# Editing a minibinder against a hydrophobin

How can a small protein grip a patch made of loops? This site, on a hydrophobin from Hymenochaetales, mixes aromatic rings with glycines and polar residues. A binder must bury nonpolar surface without stranding groups that would otherwise hydrogen-bond to water.

Target sequence: MRFNQILTVSFIYLATGAFAQQCNQGGGFFSCSDAQTACNSVTTGTIKLGNQETARQIGGFGSAQVWLTRAKTSATNGNMHDLCVDIFNSCCAGQSFAQKSTIALQNGEQGSVQIIPS

Starting binder, 94 residues: SVRMTYLEDGDYELEYNPEEDEGLSEEEMRELIRRTARRIAEETKRRKGYAKNDPRFANRVYSRAMRVFSREFEYDEQALAQIIAQEIPEVLAE

The predicted pose of the binder on its target:
């Protein structure tokens, strides 16, 4: 019973946080130093997925991979690198490791950028 | 409260006894989780010798911590997992 009250409060805080990004969504861990390098490997140029391509690895290093999902024909210029850095800054701040972390694409696009363990 | 018992092969078991922890605040529960994770991390270093930035270290500490607490949180296990995942990286950064 006591844990249920604590978990309820934590759930409320998560629901009122930034909805563009979600940290530590389960699974294994990646090192945050690898994630930083992985984000630096992501092009600042435009990325377009093919018509039947639902996801593509767009960066990686060591224990961290960067993936783009669902941005079929309208990927924004340079934003994928910046979105990866935003995930890193929010989810790796003051931490050595993180789990799968995701940020939604912006500007009305469907899809997400994710950092996941290799 | 969490009790550690050492086994004959040099391994250990942890047992969470919630009977003494009635009415824990969120801060008190997070502190219990942090203390338990530190203990797991120290024993993991002693037995395995993982490098500081090896994700296997984080994965092992997380798995053992989930095993200690998850039996008591059947209905909200996902929220418990998020709390534990939030505390592990900070503990290991110490």
């Amino acid at each position: 019973m006591r844990f249920n009250q604590i978990l309820t409060v934590s759930f409320i805080y998560l629901a009122t946080g930034a909805f563009a990004q979600q940290c530590n969504q389960g699974g294994g861990f990646f090192s945050c130093s690898d994630a930083q390098t992985a984000c630096n490997s992501v092009t600042t140029g435009t990325i377009k997925l093919g018509n039947q391509e639902t996801a593509r690895q767009i960066g990686g290093f060591g224990s961290a991979q960067v993936w783009l999902t669902r941005a079929k024909t309208s990927a924004t210029n340079g934003n994928m690198h910046d979105l990866c850095v935003d995930i890193f800054n929010s989810c790796c701040a003051g931490q050595s490791f993180a789990q799968k972390s995701t940020i939604a694409l912006q500007n009305g696009e469907q899809g997400s950028v994710q950092i996941i363990p290799s | 409260s969490v009790r550690m018992t050492y086994l004959e092969d040099g391994d250990y078991e942890l047992e969470y006894n919630p009977e003494e922890d009635e009415g824990l605040s969120e801060e008190e529960m997070r502190e219990l989780i942090r203390r338990t994770a530190r203990r797991i991390a120290e024993e993991t270093k002693r037995r395995k010798g993982y490098a500081k930035n090896d994700p296997r270290f984080a994965n092992r500490v997380y798995s053992r911590a989930m095993r200690v607490f998850s039996r008591e949180f059947e209905y909200d296990e996902q929220a418990l997992a998020q709390i534990i995942a939030q505390e592990i990286p900070e503990v290991l950064a110490e």

All structures and binding outcomes here come from computation, not measurement. Each mutant is made from, and compared with, the best design so far, called the incumbent. Edits are always to the binder, and target residues are marked as such. The starting design has no reliable bound placement.

## Mutant 1: p.Asp54Glu, p.Gln82Leu, p.Ala93Met

What follows from a longer loop acid and more nonpolar bulk in helix 3 and the final loop?

Prediction: The mutant is a poorer predicted binder. Neither it nor the start docks reliably, so contacts cannot say why.

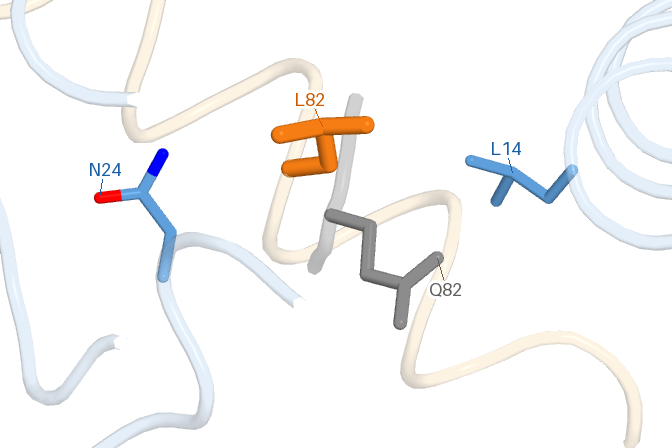
Binder edit p.Gln82Leu near target Leu14 and Asn24, with the old side chain gray, the new one orange and target residues blue. Each close-up shows one of several predicted models, with close polar atoms joined by dashes; the description keeps to bonds found in a majority of the models.

## Mutant 2: p.Tyr16Gln, p.Leu80Tyr, p.Leu92Ala

Strand 2 loses a ring, while helix 3 gains one and has a leucine trimmed. What happens?

Prediction: This is a comparable predicted binder. Its placement remains uncertain, and the start stays incumbent.

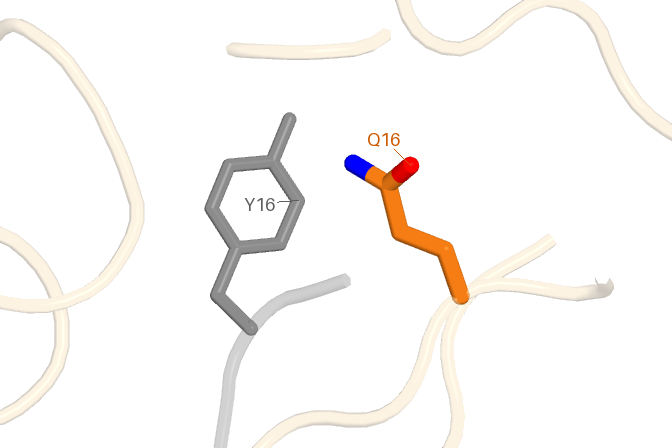
Edit p.Tyr16Gln, with the old binder laid onto the new pose and no target residue close enough to draw.

## Mutant 3: p.Asn59Arg, p.Tyr62Asn, p.Ala79Phe

How does the design fare with a charge added to helix 2, a ring removed from it, and a ring added to helix 3?

Prediction: It is a poorer predicted binder, with no dependable interface to explain the drop.

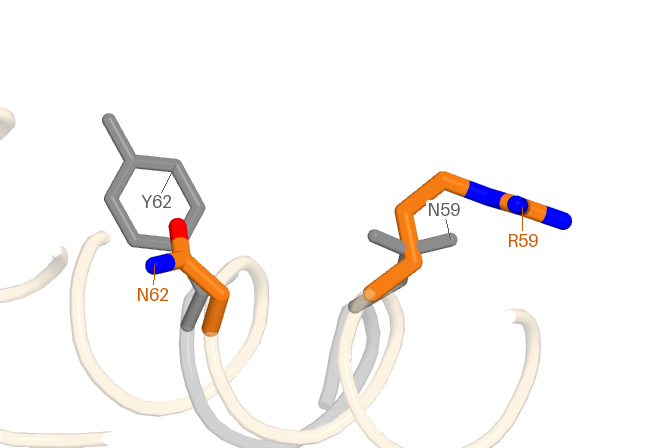
Edits p.Asn59Arg and p.Tyr62Asn, with the old binder laid onto the new pose and no target residue in range.

## Mutant 4: p.Pro55Tyr, p.Asn59Trp

What do two large aromatics on helix 2 do?

Prediction: They give a poorer predicted binder. Docking stays unresolved, so aromatic bulk here is evidently not enough.

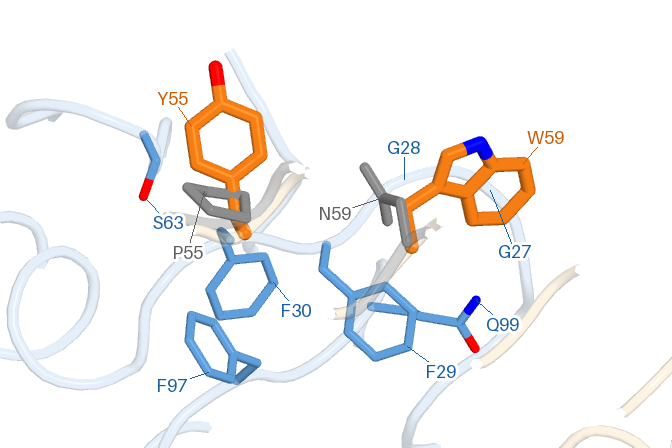
Edits p.Pro55Tyr and p.Asn59Trp near target Phe29, Phe30 and Phe97.

## Mutant 5: p.Met29Tyr, p.Pro55Asp, p.Pro89Lys

What if helix 1 gains a ring and prolines in helices 2 and 3 become charged residues?

Prediction: The result is a poorer predicted binder, still without a settled position. Removing the prolines this way does not suffice.

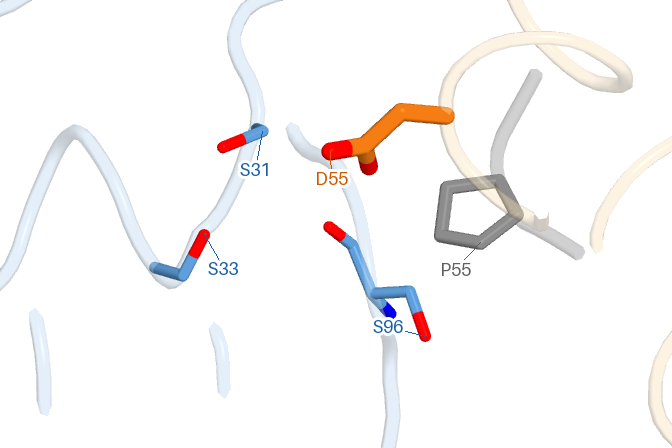
Edit p.Pro55Asp near target Ser31, Ser33 and Ser96, with the old binder laid onto the new pose.

## Mutant 6: p.Met4Leu, p.Pro55Val, p.Pro89Leu

What if those prolines become aliphatic residues, and a methionine in strand 1 becomes leucine?

Prediction: This is a far better predicted binder and becomes the incumbent. A defined interface appears: Val55 lies against target Phe29, Phe30 and Phe97, and Leu89 meets target Phe29 and Phe97. Leu4 makes no lasting target contact. The contrast with mutant 5 suggests that covering these rings with nonpolar side chains matters, although no edit is isolated.

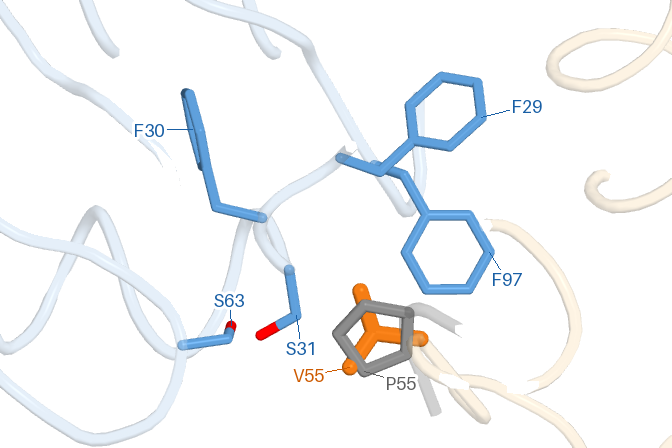
Edit p.Pro55Val beside target Phe29, Phe30 and Phe97.

## Mutant 7: p.Asp54Leu, p.Val55Glu

What comes of moving the acid from loop position 54 to helix position 55, leaving leucine behind?

Prediction: A far poorer predicted binder results, and the defined placement is lost. Asp54 only grazes target Phe97 in the incumbent, whereas Val55 sits among the rings. Burying a carboxylate there is the likelier cost.

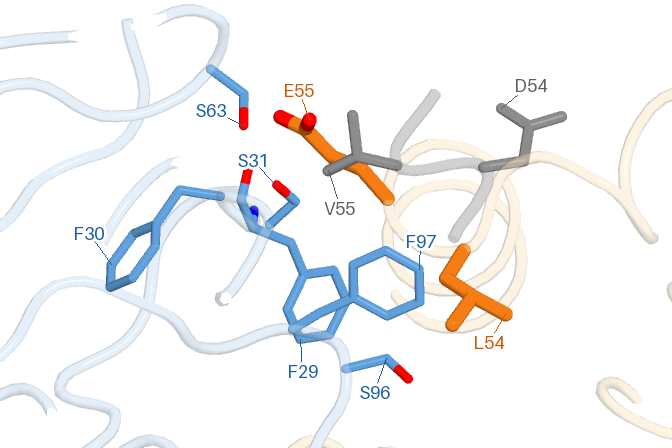
Edits p.Val55Glu and p.Asp54Leu laid onto the earlier pose, near target Phe29, Phe30 and Phe97.

## Mutant 8: p.Asp54Arg, p.Ala58Pro, p.Tyr62Val

How does helix 2 respond to a proline, a smaller residue at 62 and a reversed charge in the preceding loop?

Prediction: The mutant is a far poorer predicted binder and no longer docks reliably. In the incumbent, Ala58 touches target Phe29 and Phe97, while Tyr62 rests on target Gly27 and Phe29 and hydrogen-bonds to target Gln99. Proline may distort the helix, and valine lacks tyrosine's reach and hydroxyl.

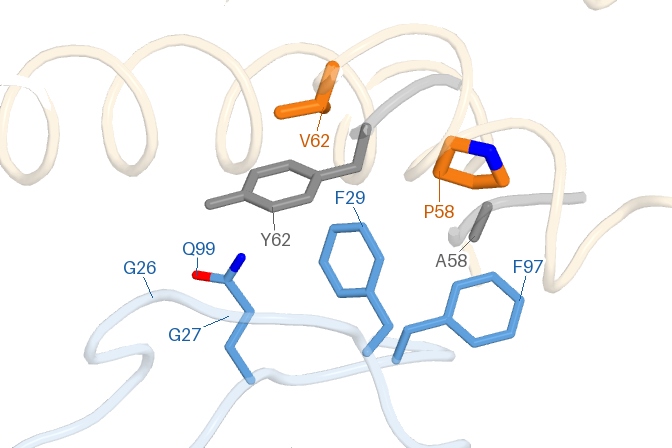
Edits p.Tyr62Val and p.Ala58Pro laid onto the earlier pose, near target Gly27, Phe29, Phe97 and Gln99.

## Mutant 9: p.Glu42Arg, p.Leu89Lys

What is the effect of new positive charges on helices 1 and 3?

Prediction: They make a far poorer predicted binder. Position 42 stays clear of the target. Lys89 gives up leucine's contacts with target Phe29 and Phe97, instead touching target Gly94 and hydrogen-bonding to its backbone. The binder shifts: Ile88 reaches target Phe97, but Tyr50, Tyr62 and Ala85 each lose a contact. The new bond apparently cannot repay the lost nonpolar packing.

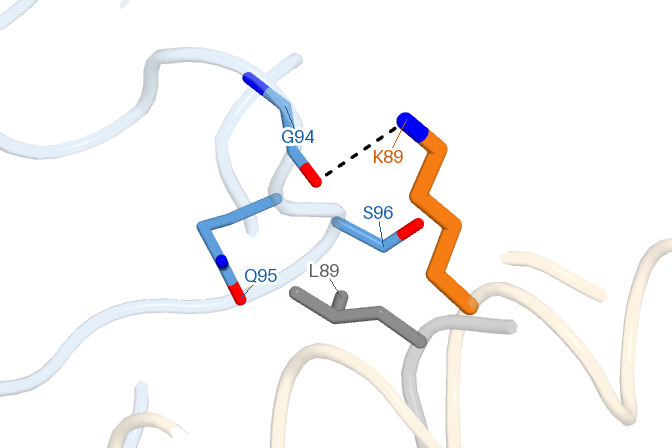
Edit p.Leu89Lys near target Gly94, Gln95 and Ser96, with the old binder laid onto the new pose.

## Mutant 10: p.Val55Tyr, p.Ile88Val

What happens when position 55 grows and position 88, on helix 3, shrinks?

Prediction: This is a poorer predicted binder. Tyr55 keeps target Phe29 and Phe97 but trades target Phe30 for Ser31 and Ser63. Val88 still touches target Phe29. Asn53, Leu89 and Ala93 gain contacts as Tyr50 and Ala85 lose theirs. Tyrosine may fit the ring cluster less snugly than valine.

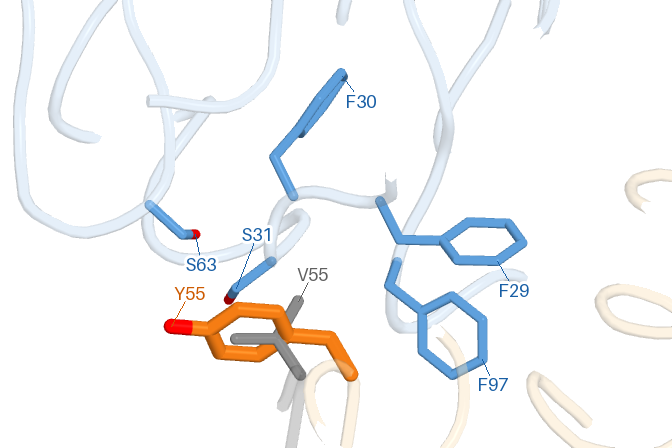
Edit p.Val55Tyr near target Phe29, Phe30, Ser31, Ser63 and Phe97.

## Mutant 11: p.Asn53His, p.Val55Ala

What about a smaller residue at 55, with histidine in the nearby loop?

Prediction: The pair yields a poorer predicted binder. Ala55 touches target Phe29, Phe30 and Ser31 but misses target Phe97. His53 merely brushes target Ser96 and Phe97, losing asparagine's hydrogen bond to that serine. Alanine may be too short to bridge the rings, though either edit could contribute.

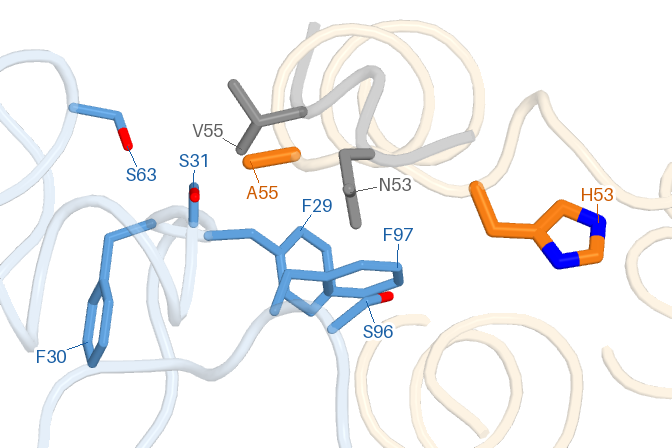
Edits p.Val55Ala and p.Asn53His near target Phe29, Phe30, Ser96 and Phe97.

## Mutant 12: p.Ala58Leu, p.Asn59His

How does enlarging two neighbors on helix 2 play out?

Prediction: The mutant is a far poorer predicted binder, with no trustworthy placement. The incumbent's Asn59 both touches target Phe29 and hydrogen-bonds to its backbone, a geometry histidine may not reproduce. Leucine's share of the loss, in replacing Ala58 against target Phe29 and Phe97, is unresolved.

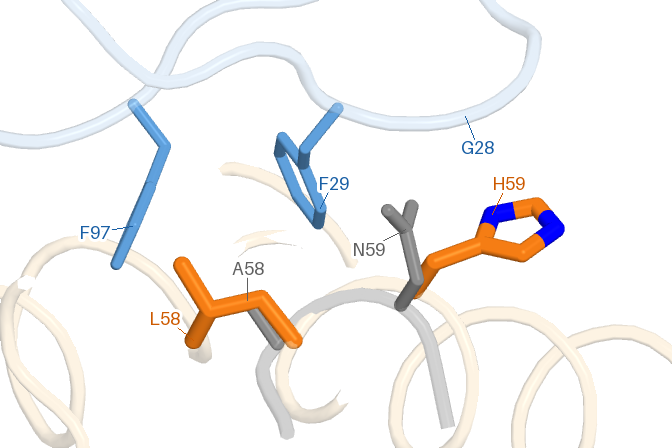
Edits p.Asn59His and p.Ala58Leu laid onto the earlier pose, near target Gly28, Phe29 and Phe97.

## Mutant 13: p.Asn59Arg, p.Leu92Val

What if 59 becomes long and charged while 92, on helix 3, shortens?

Prediction: It is a far poorer predicted binder, and docking becomes uncertain. Arginine probably overshoots the target Phe29 backbone that asparagine bonds to, and valine may fall short of Leu92's contact with target Phe97.

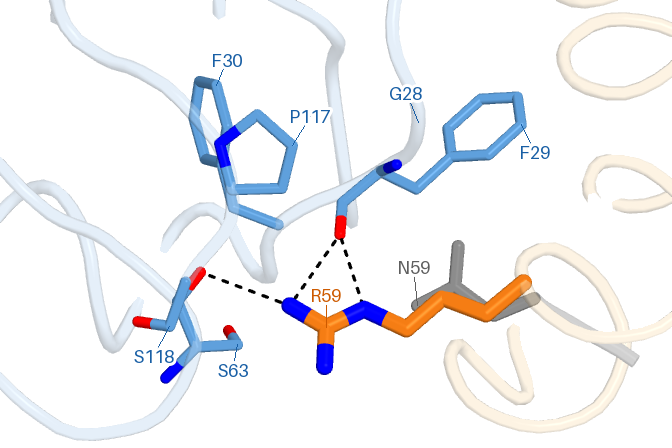
Edit p.Asn59Arg near target Gly28, Phe29, Phe30 and Ser63.

## Mutant 14: p.Asn53Tyr, p.Ala58Ile

What do a loop aromatic and a branched side chain at 58 bring?

Prediction: They produce a better predicted binder, the new incumbent. Ile58 keeps alanine's partners, target Phe29 and Phe97, and plausibly fills the space between them more fully. Tyr53 gives up the hydrogen bond to target Ser96 and just skims target Phe97. As the binder shifts, Ala93 reaches target Phe97, while Tyr50, Tyr62 and Ile88 each lose a contact. Neither edit can take sole credit.

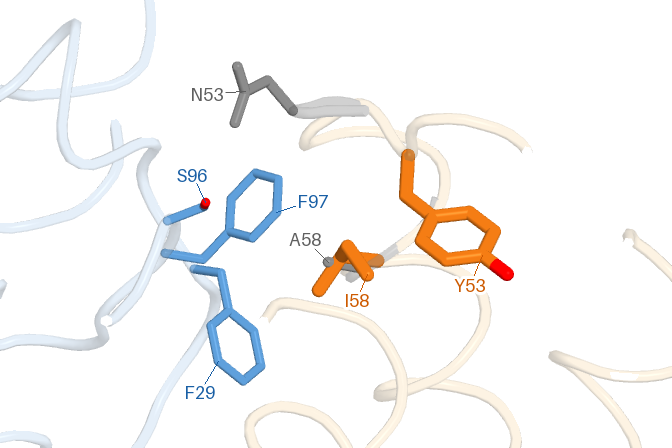
Edits p.Ala58Ile and p.Asn53Tyr near target Phe29, Ser96 and Phe97.

## Mutant 15: p.Val55Leu, p.Ile58Leu

How does leucine compare with the two beta-branched residues on helix 2?

Prediction: The leucine version is a poorer predicted binder. Both positions keep their phenylalanine partners, but 55 loses target Ser63, which Val55 touches in the incumbent. The pose moves, taking Ala93 off target Phe97, while Tyr62 gains contacts with target Gly28 and Gln99 and a hydrogen bond to the target Gly27 backbone. Shape seems to matter beyond hydrophobicity.

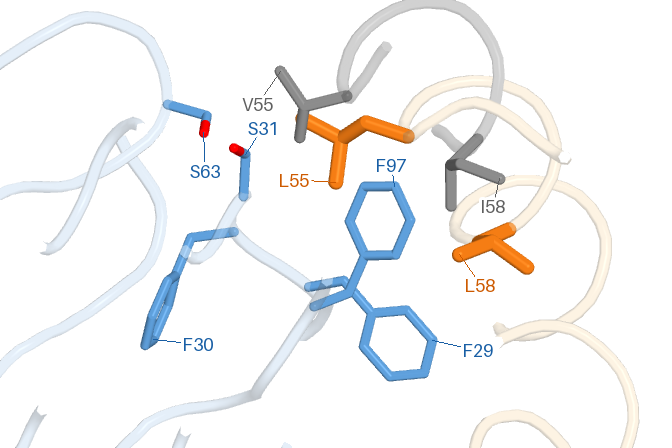
Edits p.Val55Leu and p.Ile58Leu near target Phe29, Phe30, Ser63 and Phe97.

## Mutant 16: p.Arg34Glu, p.Ala93Ser

What follows from reversing a charge on helix 1 and adding a hydroxyl to the final loop?

Prediction: This mutant is a better predicted binder and takes over as incumbent. Position 34 has no persistent target contact either way. Where Ala93 leans on target Phe97, Ser93 touches target Gln95 and hydrogen-bonds to the backbone of target Ser96 and Phe97. The pose adjusts, settling Tyr53 against target Phe97. Serine likely helps by satisfying exposed backbone groups, although a charge effect from Glu34 is not excluded.

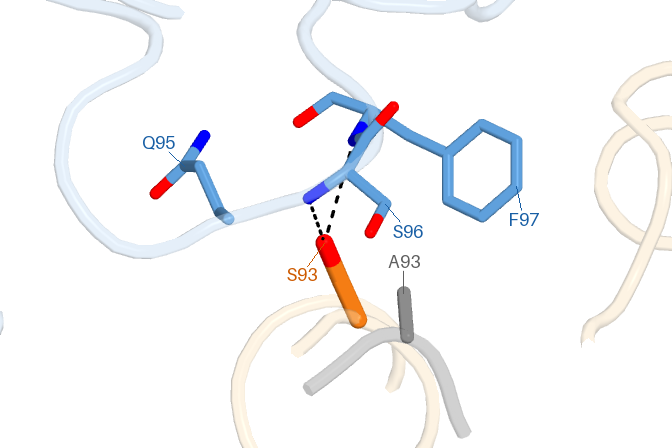
Edit p.Ala93Ser beside target Gln95, Ser96 and Phe97.

## Mutant 17: p.Tyr62Val, p.Leu92Ala

What happens when helices 2 and 3 each have a side chain trimmed?

Prediction: The outcome is a far poorer predicted binder that lacks a reliable placement. In the incumbent, Tyr62 covers target Phe29 while Leu92 only grazes target Phe97. Losing the tyrosine is the likelier cause, as in part of mutant 8, but mutant 13 also shortens Leu92 and fares badly.

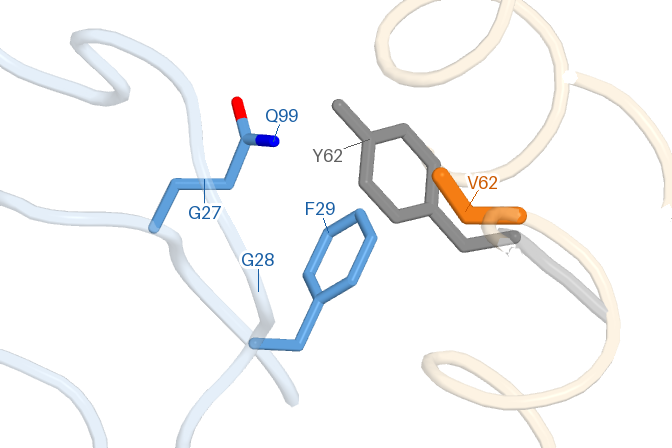
Edit p.Tyr62Val laid onto the earlier pose, near target Gly27, Gly28, Phe29 and Gln99.

## The final design

Mutant 16 is the overall best, carrying p.Met4Leu, p.Arg34Glu, p.Asn53Tyr, p.Pro55Val, p.Ala58Ile, p.Pro89Leu and p.Ala93Ser. It is a far better predicted binder than the start, with a confidently modelled interface.

Final binder: SVRLTYLEDGDYELEYNPEEDEGLSEEEMRELIERTARRIAEETKRRKGYAKYDVRFINRVYSRAMRVFSREFEYDEQALAQIIAQEILEVLSE

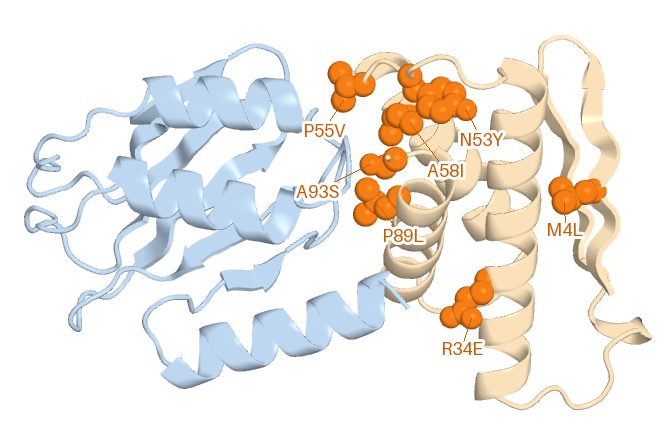
The final complex, with the target pale blue, the binder pale orange and side chains that differ from the start as orange spheres.

## What this target wants

The predictions favor nonpolar cover over target Phe29, Phe30 and Phe97. Beta-branched Val55 and Ile58 on helix 2, with Leu89 on helix 3, span target Phe29 and Phe97, and Val55 also reaches target Phe30. Tyr62 and Ile88 flank target Phe29, and Tyr53 flanks target Phe97.

Around that core, they favor small polar groups that meet the target's backbone: Asn59 at target Phe29, and Ser93 at target Ser96 and Phe97. The backbone of binder Glu94 adds a hydrogen bond to target Ser96.

They disfavor charge at 55 or 89, alanine or tyrosine at 55, leucine at both 55 and 58, proline at 58, bulky replacements for Asn59, and shortening Tyr62 or Leu92 once the interface has formed. Every mutant combines edits, so these preferences are inferences about predicted binding.